# A nanobody against the strands and helices of PqqD

The nanobody studied here covered a mixed surface of coenzyme PQQ synthesis protein D (PqqD) from Turicibacter. An accessible β-strand offered its backbone for hydrogen bonding, with an acidic patch on one side and a largely hydrophobic face of helices on the other. All structures and effects on binding described below were computed by a predictive model, and none was measured in the laboratory.

Target sequence: MTLSTVVERNHDIDATEIDGEKVMMDLERGQYFMLNGVGSVIWDLTAEPISVQGIVEKLIAEYEVTADECELEVKDFLHELHHANLVMIHA

Starting nanobody: QLQLVESGGGLVQAGGSLRLSCTASGSFDRMGWFRQGPGKEREFVAYIRLSDGSTYYADSVKGRFTISRDNAKNTLYLQMNSLKSEDTAVYYCAAVRLGGLLSSFVWGKGTRVTVSS

This is the structural model for those sequences.
Amino acid sequence: MTLSTVVERNHDIDATEIDGEKVMMDLERGQYFMLNGVGSVIWDLTAEPISVQGIVEKLIAEYEVTADECELEVKDFLHELHHANLVMIHA
Amino acid sequence: QLQLVESGGGLVQAGGSLRLSCTASGSFDRMGWFRQGPGKEREFVAYIRLSDGSTYYADSVKGRFTISRDNAKNTLYLQMNSLKSEDTAVYYCAAVRLGGLLSSFVWGKGTRVTVSS
Repeated sequence: MTLSTVVERNHDIDATEIDGEKVMMDLERGQYFMLNGVGSVIWDLTAEPISVQGIVEKLIAEYEVTADECELEVKDFLHELHHANLVMIHA
Repeated sequence: QLQLVESGGGLVQAGGSLRLSCTASGSFDRMGWFRQGPGKEREFVAYIRLSDGSTYYADSVKGRFTISRDNAKNTLYLQMNSLKSEDTAVYYCAAVRLGGLLSSFVWGKGTRVTVSS
């Protein structure tokens, strides 16, 4: 995964909100997940195809974080989302 | 390592009461109850934030159900009053530990509640 990698959320996953926190349901696999804080922001950014760099740029404009720290955290998070079948990586 | 065990389900007449229990074998940040009625998807019922005790309820159960916990016993309760036939479902204890931006739910095996007229 690089800064130029494009991701998009898996639109087959249902999501709802409980007490301001997002709950995602993969009904086919019977798995449920919760997103917190910045994770919810990133999830919203992936509603349409977006590059890792595009995500990082939006986050550093809004949060007090260095670009290098943000890139590492975003890549780790997107890897978790991809492993959980919550986002797709476009080739 | 994280395990949830529900108990307290059963057959009860409409208008009656029932208390569900969920014993946890781990530490969680959020706990709650979901239910799945016949032919329906699993739906949210009630939720408690363990750090401050804040509670949240689905509209369909608000005022009739009360979620609570006993930290000493690591046990979550759901007091169900004024039960209706629509409350018939398998009730699942659910919990999540917030260790990052994405956390998965841990589920119990469920306990069946049947409300008869």

Residues are numbered sequentially along each chain, not by an antibody scheme. In the starting complex, the binder's third complementarity-determining region (CDR3) followed the target strand, with Leu101, Ser103 and Phe105 forming backbone hydrogen bonds to target Asn36, Met34 and Tyr32, respectively. At the acidic patch, binder Arg30 and Arg49 formed salt bridges with target Glu21 and Asp19. Each mutant was made from, and compared with, the best design so far, called the parent.

## The acidic patch and the periphery

Y56H left predicted binding about the same and was not kept. Binder Tyr56, in the CDR2 region, had rested against target Ile18. Histidine preserved that contact and added a hydrogen bond to target Asp19, which may have done little more than replace bonds to water.

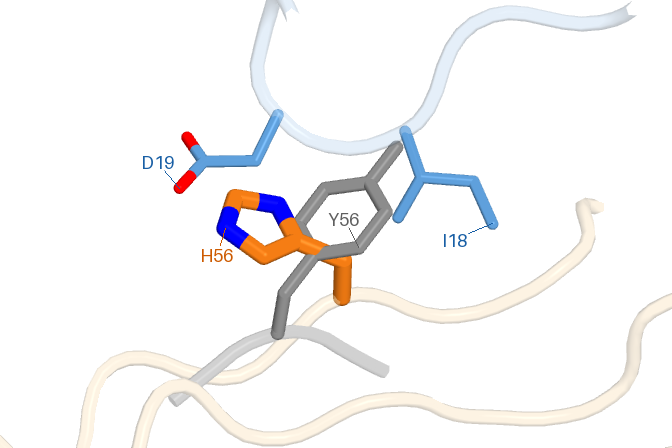
Y56H beside target Ile18 and Asp19, with the old side chain in gray, the new one in orange and target residues in blue. These views use one predicted model apiece and draw its polar contacts as dashes; only those that persist from model to model count as bonds in the text.

With G99R, predicted affinity rose, and this mutant became the parent. Neither glycine nor arginine at this CDR3 position made a steady contact with the target, so the contacts did not explain the gain.

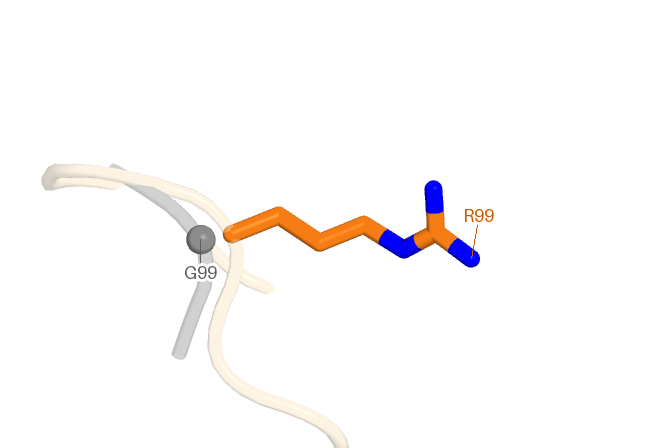
G99R, with no target residue near enough to be drawn.

R49K + Y56H made no appreciable difference to the modelled interaction, and the parent stood. Lysine maintained arginine's salt bridge to target Asp19, suggesting that either positive side chain could serve. His56 hydrogen-bonded to the same aspartate, which Tyr56 had simply touched, while binder Tyr47 lost contact with target Met34.

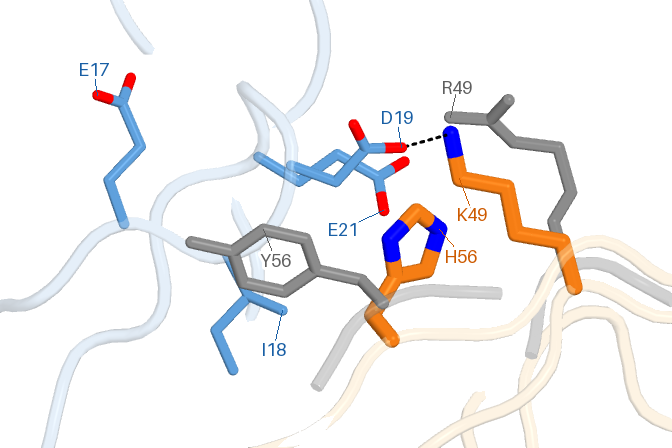
R49K + Y56H near target Glu17, Ile18, Asp19 and Glu21.

## CDR3 along the strand and helices

F105I reduced predicted binding and was set aside. Binder Phe105 had lain against target Val23, Tyr32, Phe33 and Met34 while bonding to the Tyr32 backbone. The mutant could not be placed confidently on the target, so any dependence of this particular parent on the broad aromatic ring remained an inference.

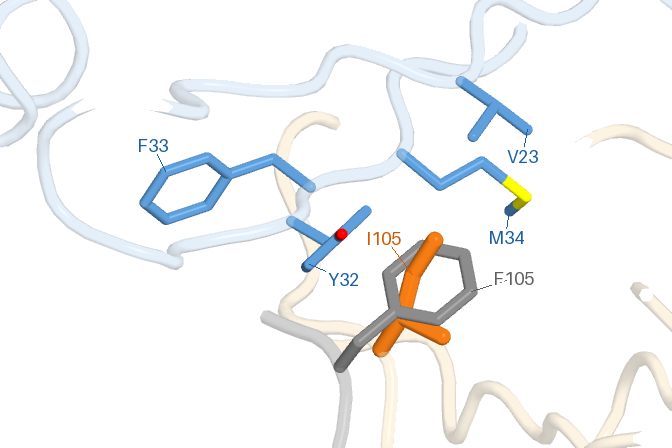
F105I among target Val23, Tyr32, Phe33 and Met34.

The mutant Y56G + G100Y + L102V was less likely to bind, by the model, and was dropped. In the parent, Tyr56 touched target Asp19, the Gly100 backbone bonded to Asn36, and Leu102 nestled among Phe33, Leu35, Glu80, Leu81 and Leu86. No reliable arrangement emerged for the mutant. Lost packing at positions 56 and 102, or lost flexibility at 100, could each have contributed.

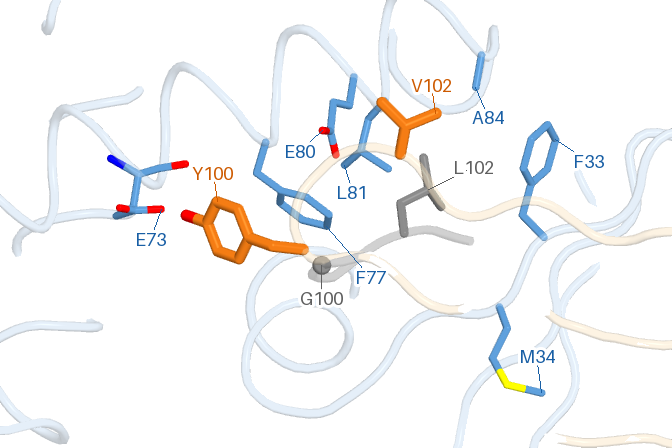
G100Y + L102V laid onto the parent's pose, near target Phe33, Met34, Phe77, Glu80 and Leu81.

Predicted affinity fell with S104I, leaving the parent in place. Binder Ser104 had sat against target Phe33, and the mutant's position on the target was uncertain. Although a hydrophobic residue might seem a natural partner for phenylalanine, the branched side chain may have been too bulky here.

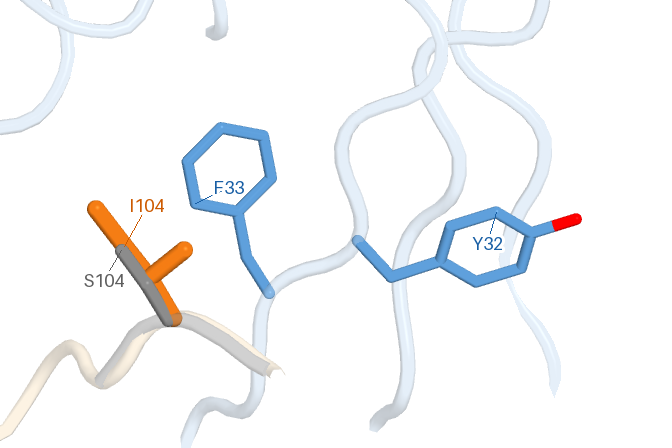
S104I next to target Tyr32 and Phe33.

S103I weakened the modelled interaction and was also discarded. Binder Ser103 had engaged target Met34 through a hydrogen bond between backbones, whereas the mutant gave no trustworthy complex. A large side chain plausibly hindered the close approach that such pairing requires.

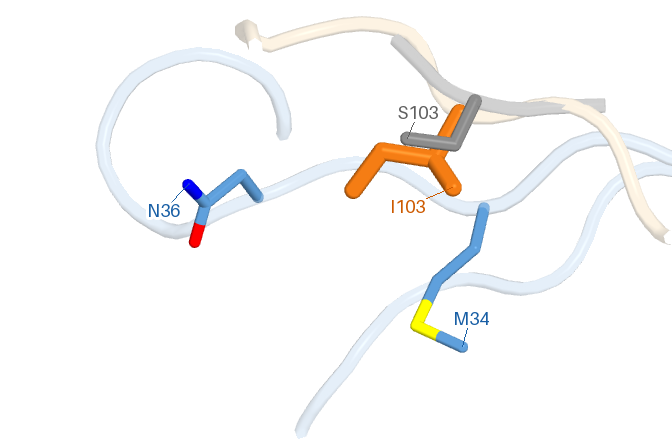
S103I beside target Met34 and Asn36.

L102Y caused a large fall in predicted affinity and was not retained. Binder Leu102 had occupied the space between target Phe33 and Leu35 on the strand and Glu80 and Leu81 on a helix. The model found no convincing placement with tyrosine, whose rigid ring and polar hydroxyl probably fitted this mostly nonpolar recess poorly.

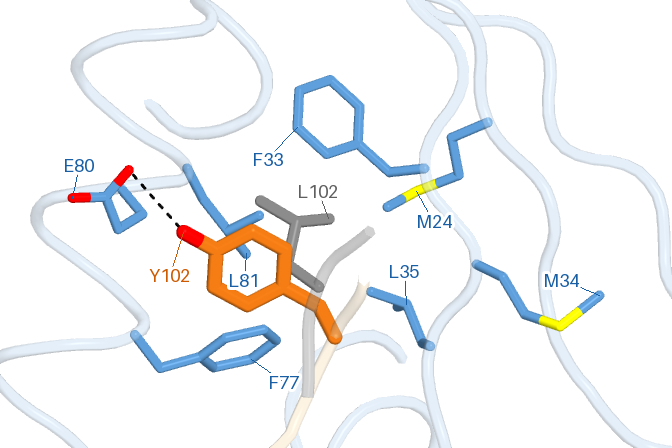
L102Y amid target Phe33, Leu35, Phe77, Glu80 and Leu81.

S103G improved predicted binding and joined G99R in the parent. Glycine kept serine's backbone bond to target Met34. Elsewhere, binder Leu101 gained packing with target Asn36 and Val38, and Arg49 gained a salt bridge to Glu21, while binder Arg42 and Leu102 lost touch with Tyr32 and Leu86, respectively. Taken with S103I, this suggested that a minimal residue let the loop settle more favorably.

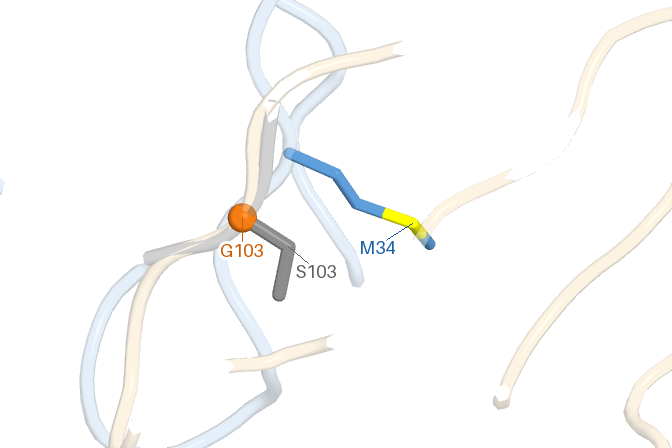
S103G beside target Met34.

The modelled interaction grew stronger with L101F + L102I, and both changes were carried forward. Binder Phe101 retained leucine's backbone bond to target Asn36 and its contacts with Asn36, Val38, Gly39 and Phe77, and also reached Ile42 and Glu73. Binder Ile102 stayed against target Phe33, Leu35 and Glu80, exchanging Leu81 for Phe77. Fuller coverage of the helical face was a likely cause, although neither change was tested alone.

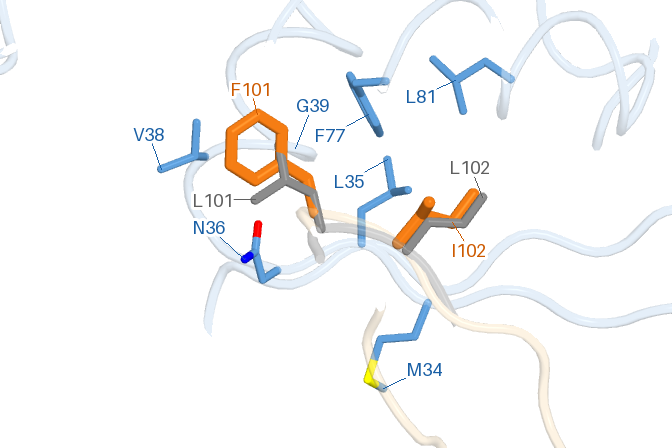
L101F + L102I against target Leu35, Asn36, Val38, Gly39, Phe77 and Leu81.

After S104P, predicted binding was essentially unchanged, so serine stayed. Proline touched target Phe33 as serine had. Its compact ring was apparently tolerated at a position where the more protruding isoleucine, in an earlier parent, had not been.

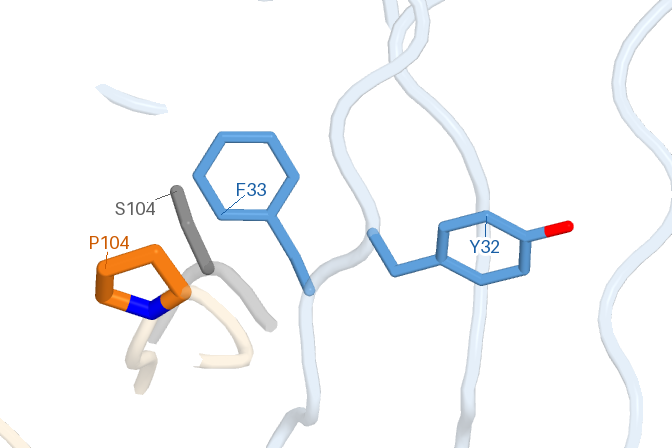
S104P next to target Tyr32 and Phe33.

L50V + D52S + F105I raised predicted affinity and became the parent. Binder positions 50 and 52, in CDR2, had no steady target contact before or after, although neighboring Arg49 gained a hydrogen bond to the backbone of target Asp19. Binder Ile105 kept the backbone bond to target Tyr32 and the packing with Val23, Tyr32 and Phe33, losing Met34. Because F105I alone had reduced predicted binding earlier, either the CDR2 changes outweighed its cost or the since-altered CDR3 may have accommodated it better.

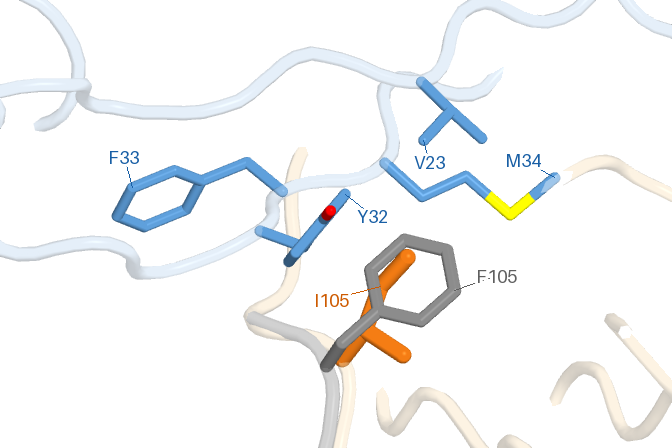
F105I with target Val23, Tyr32, Phe33 and Met34.

By the model, V96I + F101G + I105L was far less likely to bind, and it was rejected. Binder Val96 had touched target Met34, Phe101 had spanned the helical face, and Ile105 had lain along the strand. The mutant had no dependable placement. Removing the phenyl ring was the most drastic change and the likeliest cause, but the two conservative changes could not be excluded.

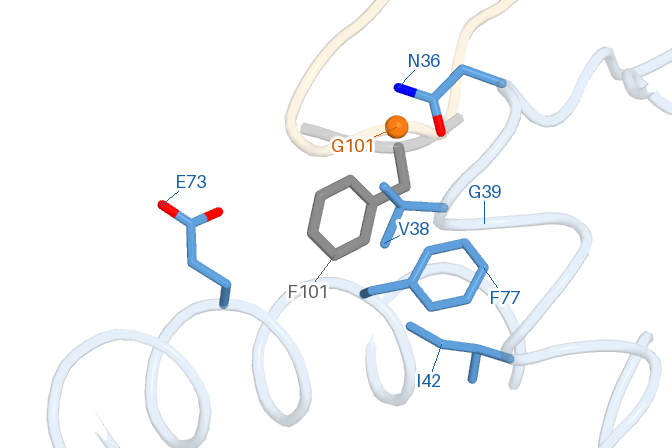
F101G laid onto the parent's pose, with target Asn36, Val38, Gly39, Ile42, Glu73 and Phe77.

## The central contacts and their rim

Y56R + L98Y + F101H lowered predicted affinity and was not adopted. Binder Arg56 formed a salt bridge with target Asp19 but gave up tyrosine's contact with Ile18. Where binder Leu98 had only grazed target Met34 and Asn36, Tyr98 pressed against both and Leu35, and bonded to Glu21. Binder His101 added a hydrogen bond to target Asn36 but no longer reached Ile42 or Glu73, and Ile105 lost target Val23. The new polar bonds apparently failed to repay the lost nonpolar packing.

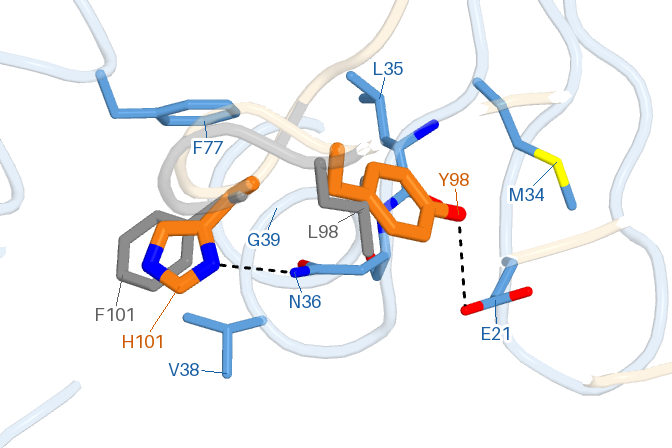
L98Y + F101H near target Glu21, Met34, Asn36, Val38 and Phe77.

Predicted affinity held roughly steady with F28Y + R97K, and the parent was retained. Both changes were conservative, and neither binder position contacted the target consistently before or after.

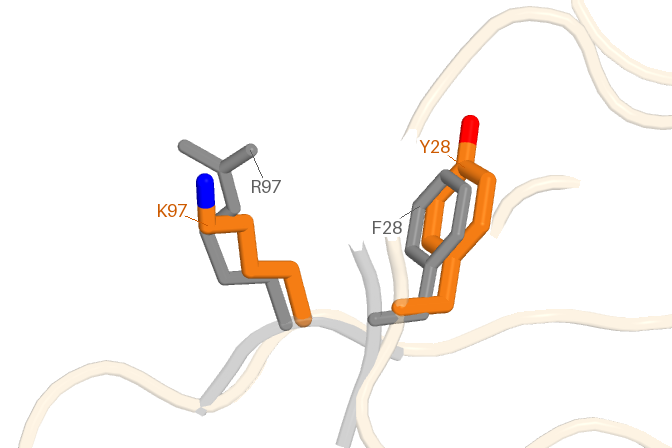
F28Y + R97K, with no target residue close enough to be shown.

The modelled interaction became weaker with Y56H + G100T + S104L, which was passed over. Binder His56 bonded to target Asp19 but lost Ile18, and the Thr100 backbone bonded to Asn36, which glycine had only brushed. Binder Leu104 touched target Gln31 and Phe33 but lacked serine's hydrogen bond to Gln31. Elsewhere, binder Arg99 gained a salt bridge to target Glu80, and Tyr47 lost Asp19. Bulk at position 104 was one possible cause, consistent with S104I.

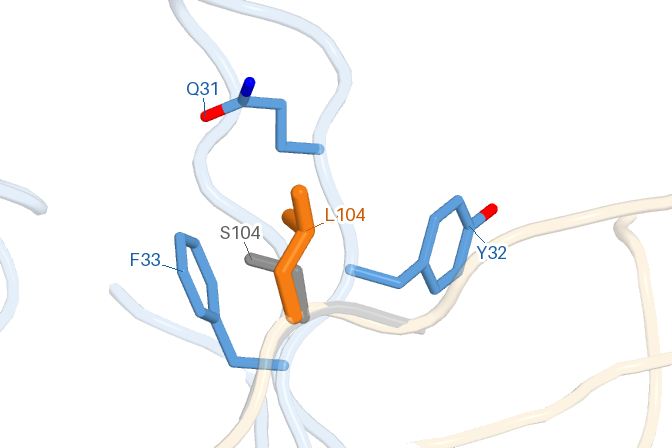
S104L beside target Gln31, Tyr32 and Phe33.

F101L + G103S + S104I sharply reduced predicted binding and was not kept. The backbone bonds to target Asn36 and Met34 survived, but the packing of binder residue 101 shrank to Val38 and Phe77, and Ile104 could not hydrogen-bond to Gln31 as serine had. Binder Tyr47 and Tyr56 also lost packing, and new hydrogen bonds from Tyr56 and Gly100 evidently did not compensate. The mutant reversed two retained changes and repeated an unfavorable one, so the cost was probably shared.

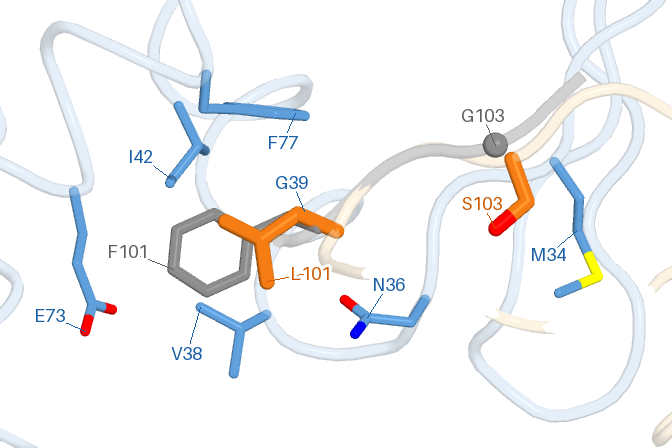
F101L + G103S with target Met34, Asn36, Val38, Ile42, Glu73 and Phe77.

F28Y alone was about as likely to bind as the parent, by the model, and did not replace it. Neither ring at this CDR1 position engaged the target steadily, so the added hydroxyl presumably had little to act on.

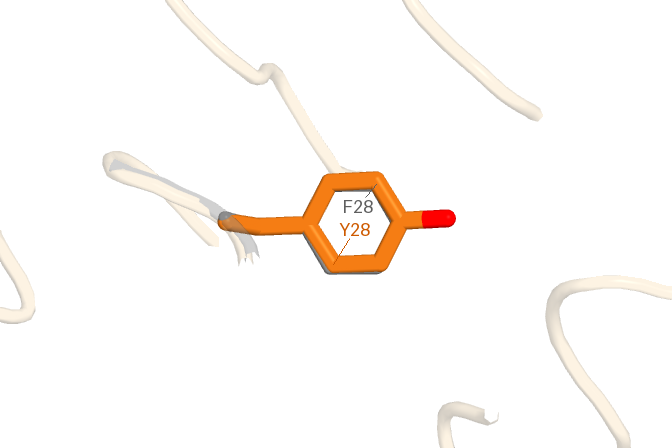
F28Y, with no target residue within drawing range.

With R49H + Y56W + S104Y, predicted affinity fell, and the parent remained. Binder His49 only skimmed target Asp19 and Glu21, losing arginine's salt bridge and hydrogen bond to Asp19, as might be expected of a shorter, mostly neutral residue. Binder Trp56 preserved the contacts with target Ile18 and Asp19, while Tyr104 lay against Gln31 and Phe33 without serine's hydrogen bond. Lost charge and added bulk were both plausible causes.

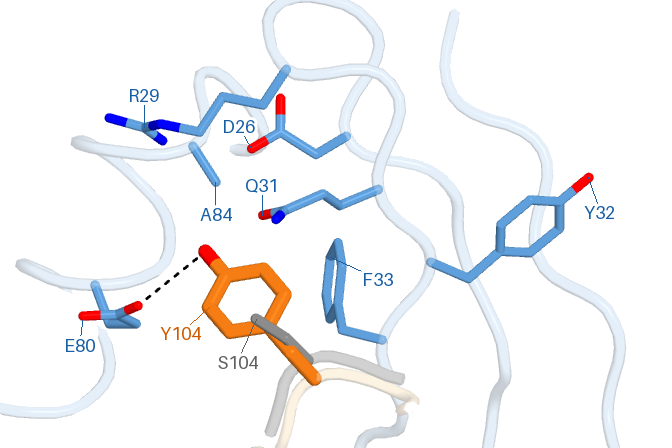
S104Y near target Asp26, Arg29, Gln31, Tyr32 and Phe33.

## The interface as a whole

The best design carried L50V + D52S + G99R + L101F + L102I + S103G + F105I. Its predicted binding was greatly improved over the start, and its interface was modelled with confidence.

Final nanobody: QLQLVESGGGLVQAGGSLRLSCTASGSFDRMGWFRQGPGKEREFVAYIRVSSGSTYYADSVKGRFTISRDNAKNTLYLQMNSLKSEDTAVYYCAAVRLRGFIGSIVWGKGTRVTVSS

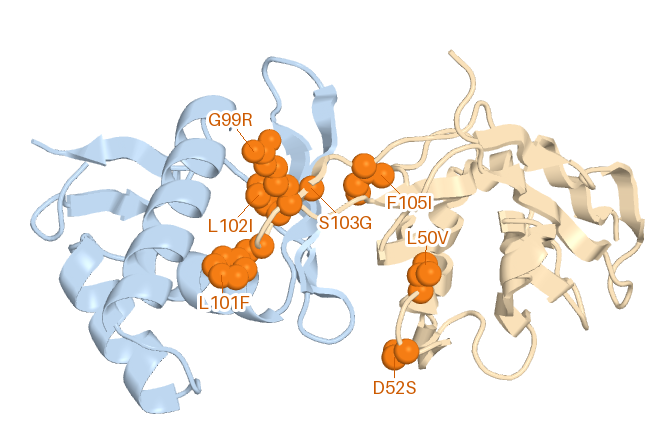
The final complex, with the target in pale blue, the binder in pale orange and side chains that differ from the start as orange spheres.

The predictions favored a CDR3 whose backbone paired with target Asn36, Met34 and Tyr32 through binder positions 101, 103 and 105. The preferred side chains were a large nonpolar ring at 101 for the helical face, isoleucine or leucine at 102 between strand and helix, glycine at 103, and a compact residue at 104, where serine could bond to target Gln31. Position 105 suited a hydrophobic residue, with isoleucine acceptable only in some contexts. At the acidic patch, the favored designs kept positive charges at binder positions 30 and 49, with Phe44, Tyr47 and Tyr56 around target Ile18. Binder Arg99 helped for reasons the contacts did not reveal.

The predictions disfavored tyrosine at 102 and bulky residues at 103 or 104. On the less direct evidence of combined changes, they also argued against a smaller or polar residue at 101 and against removing the charge at 49. Extra hydrogen bonds or salt bridges did not by themselves ensure higher predicted affinity.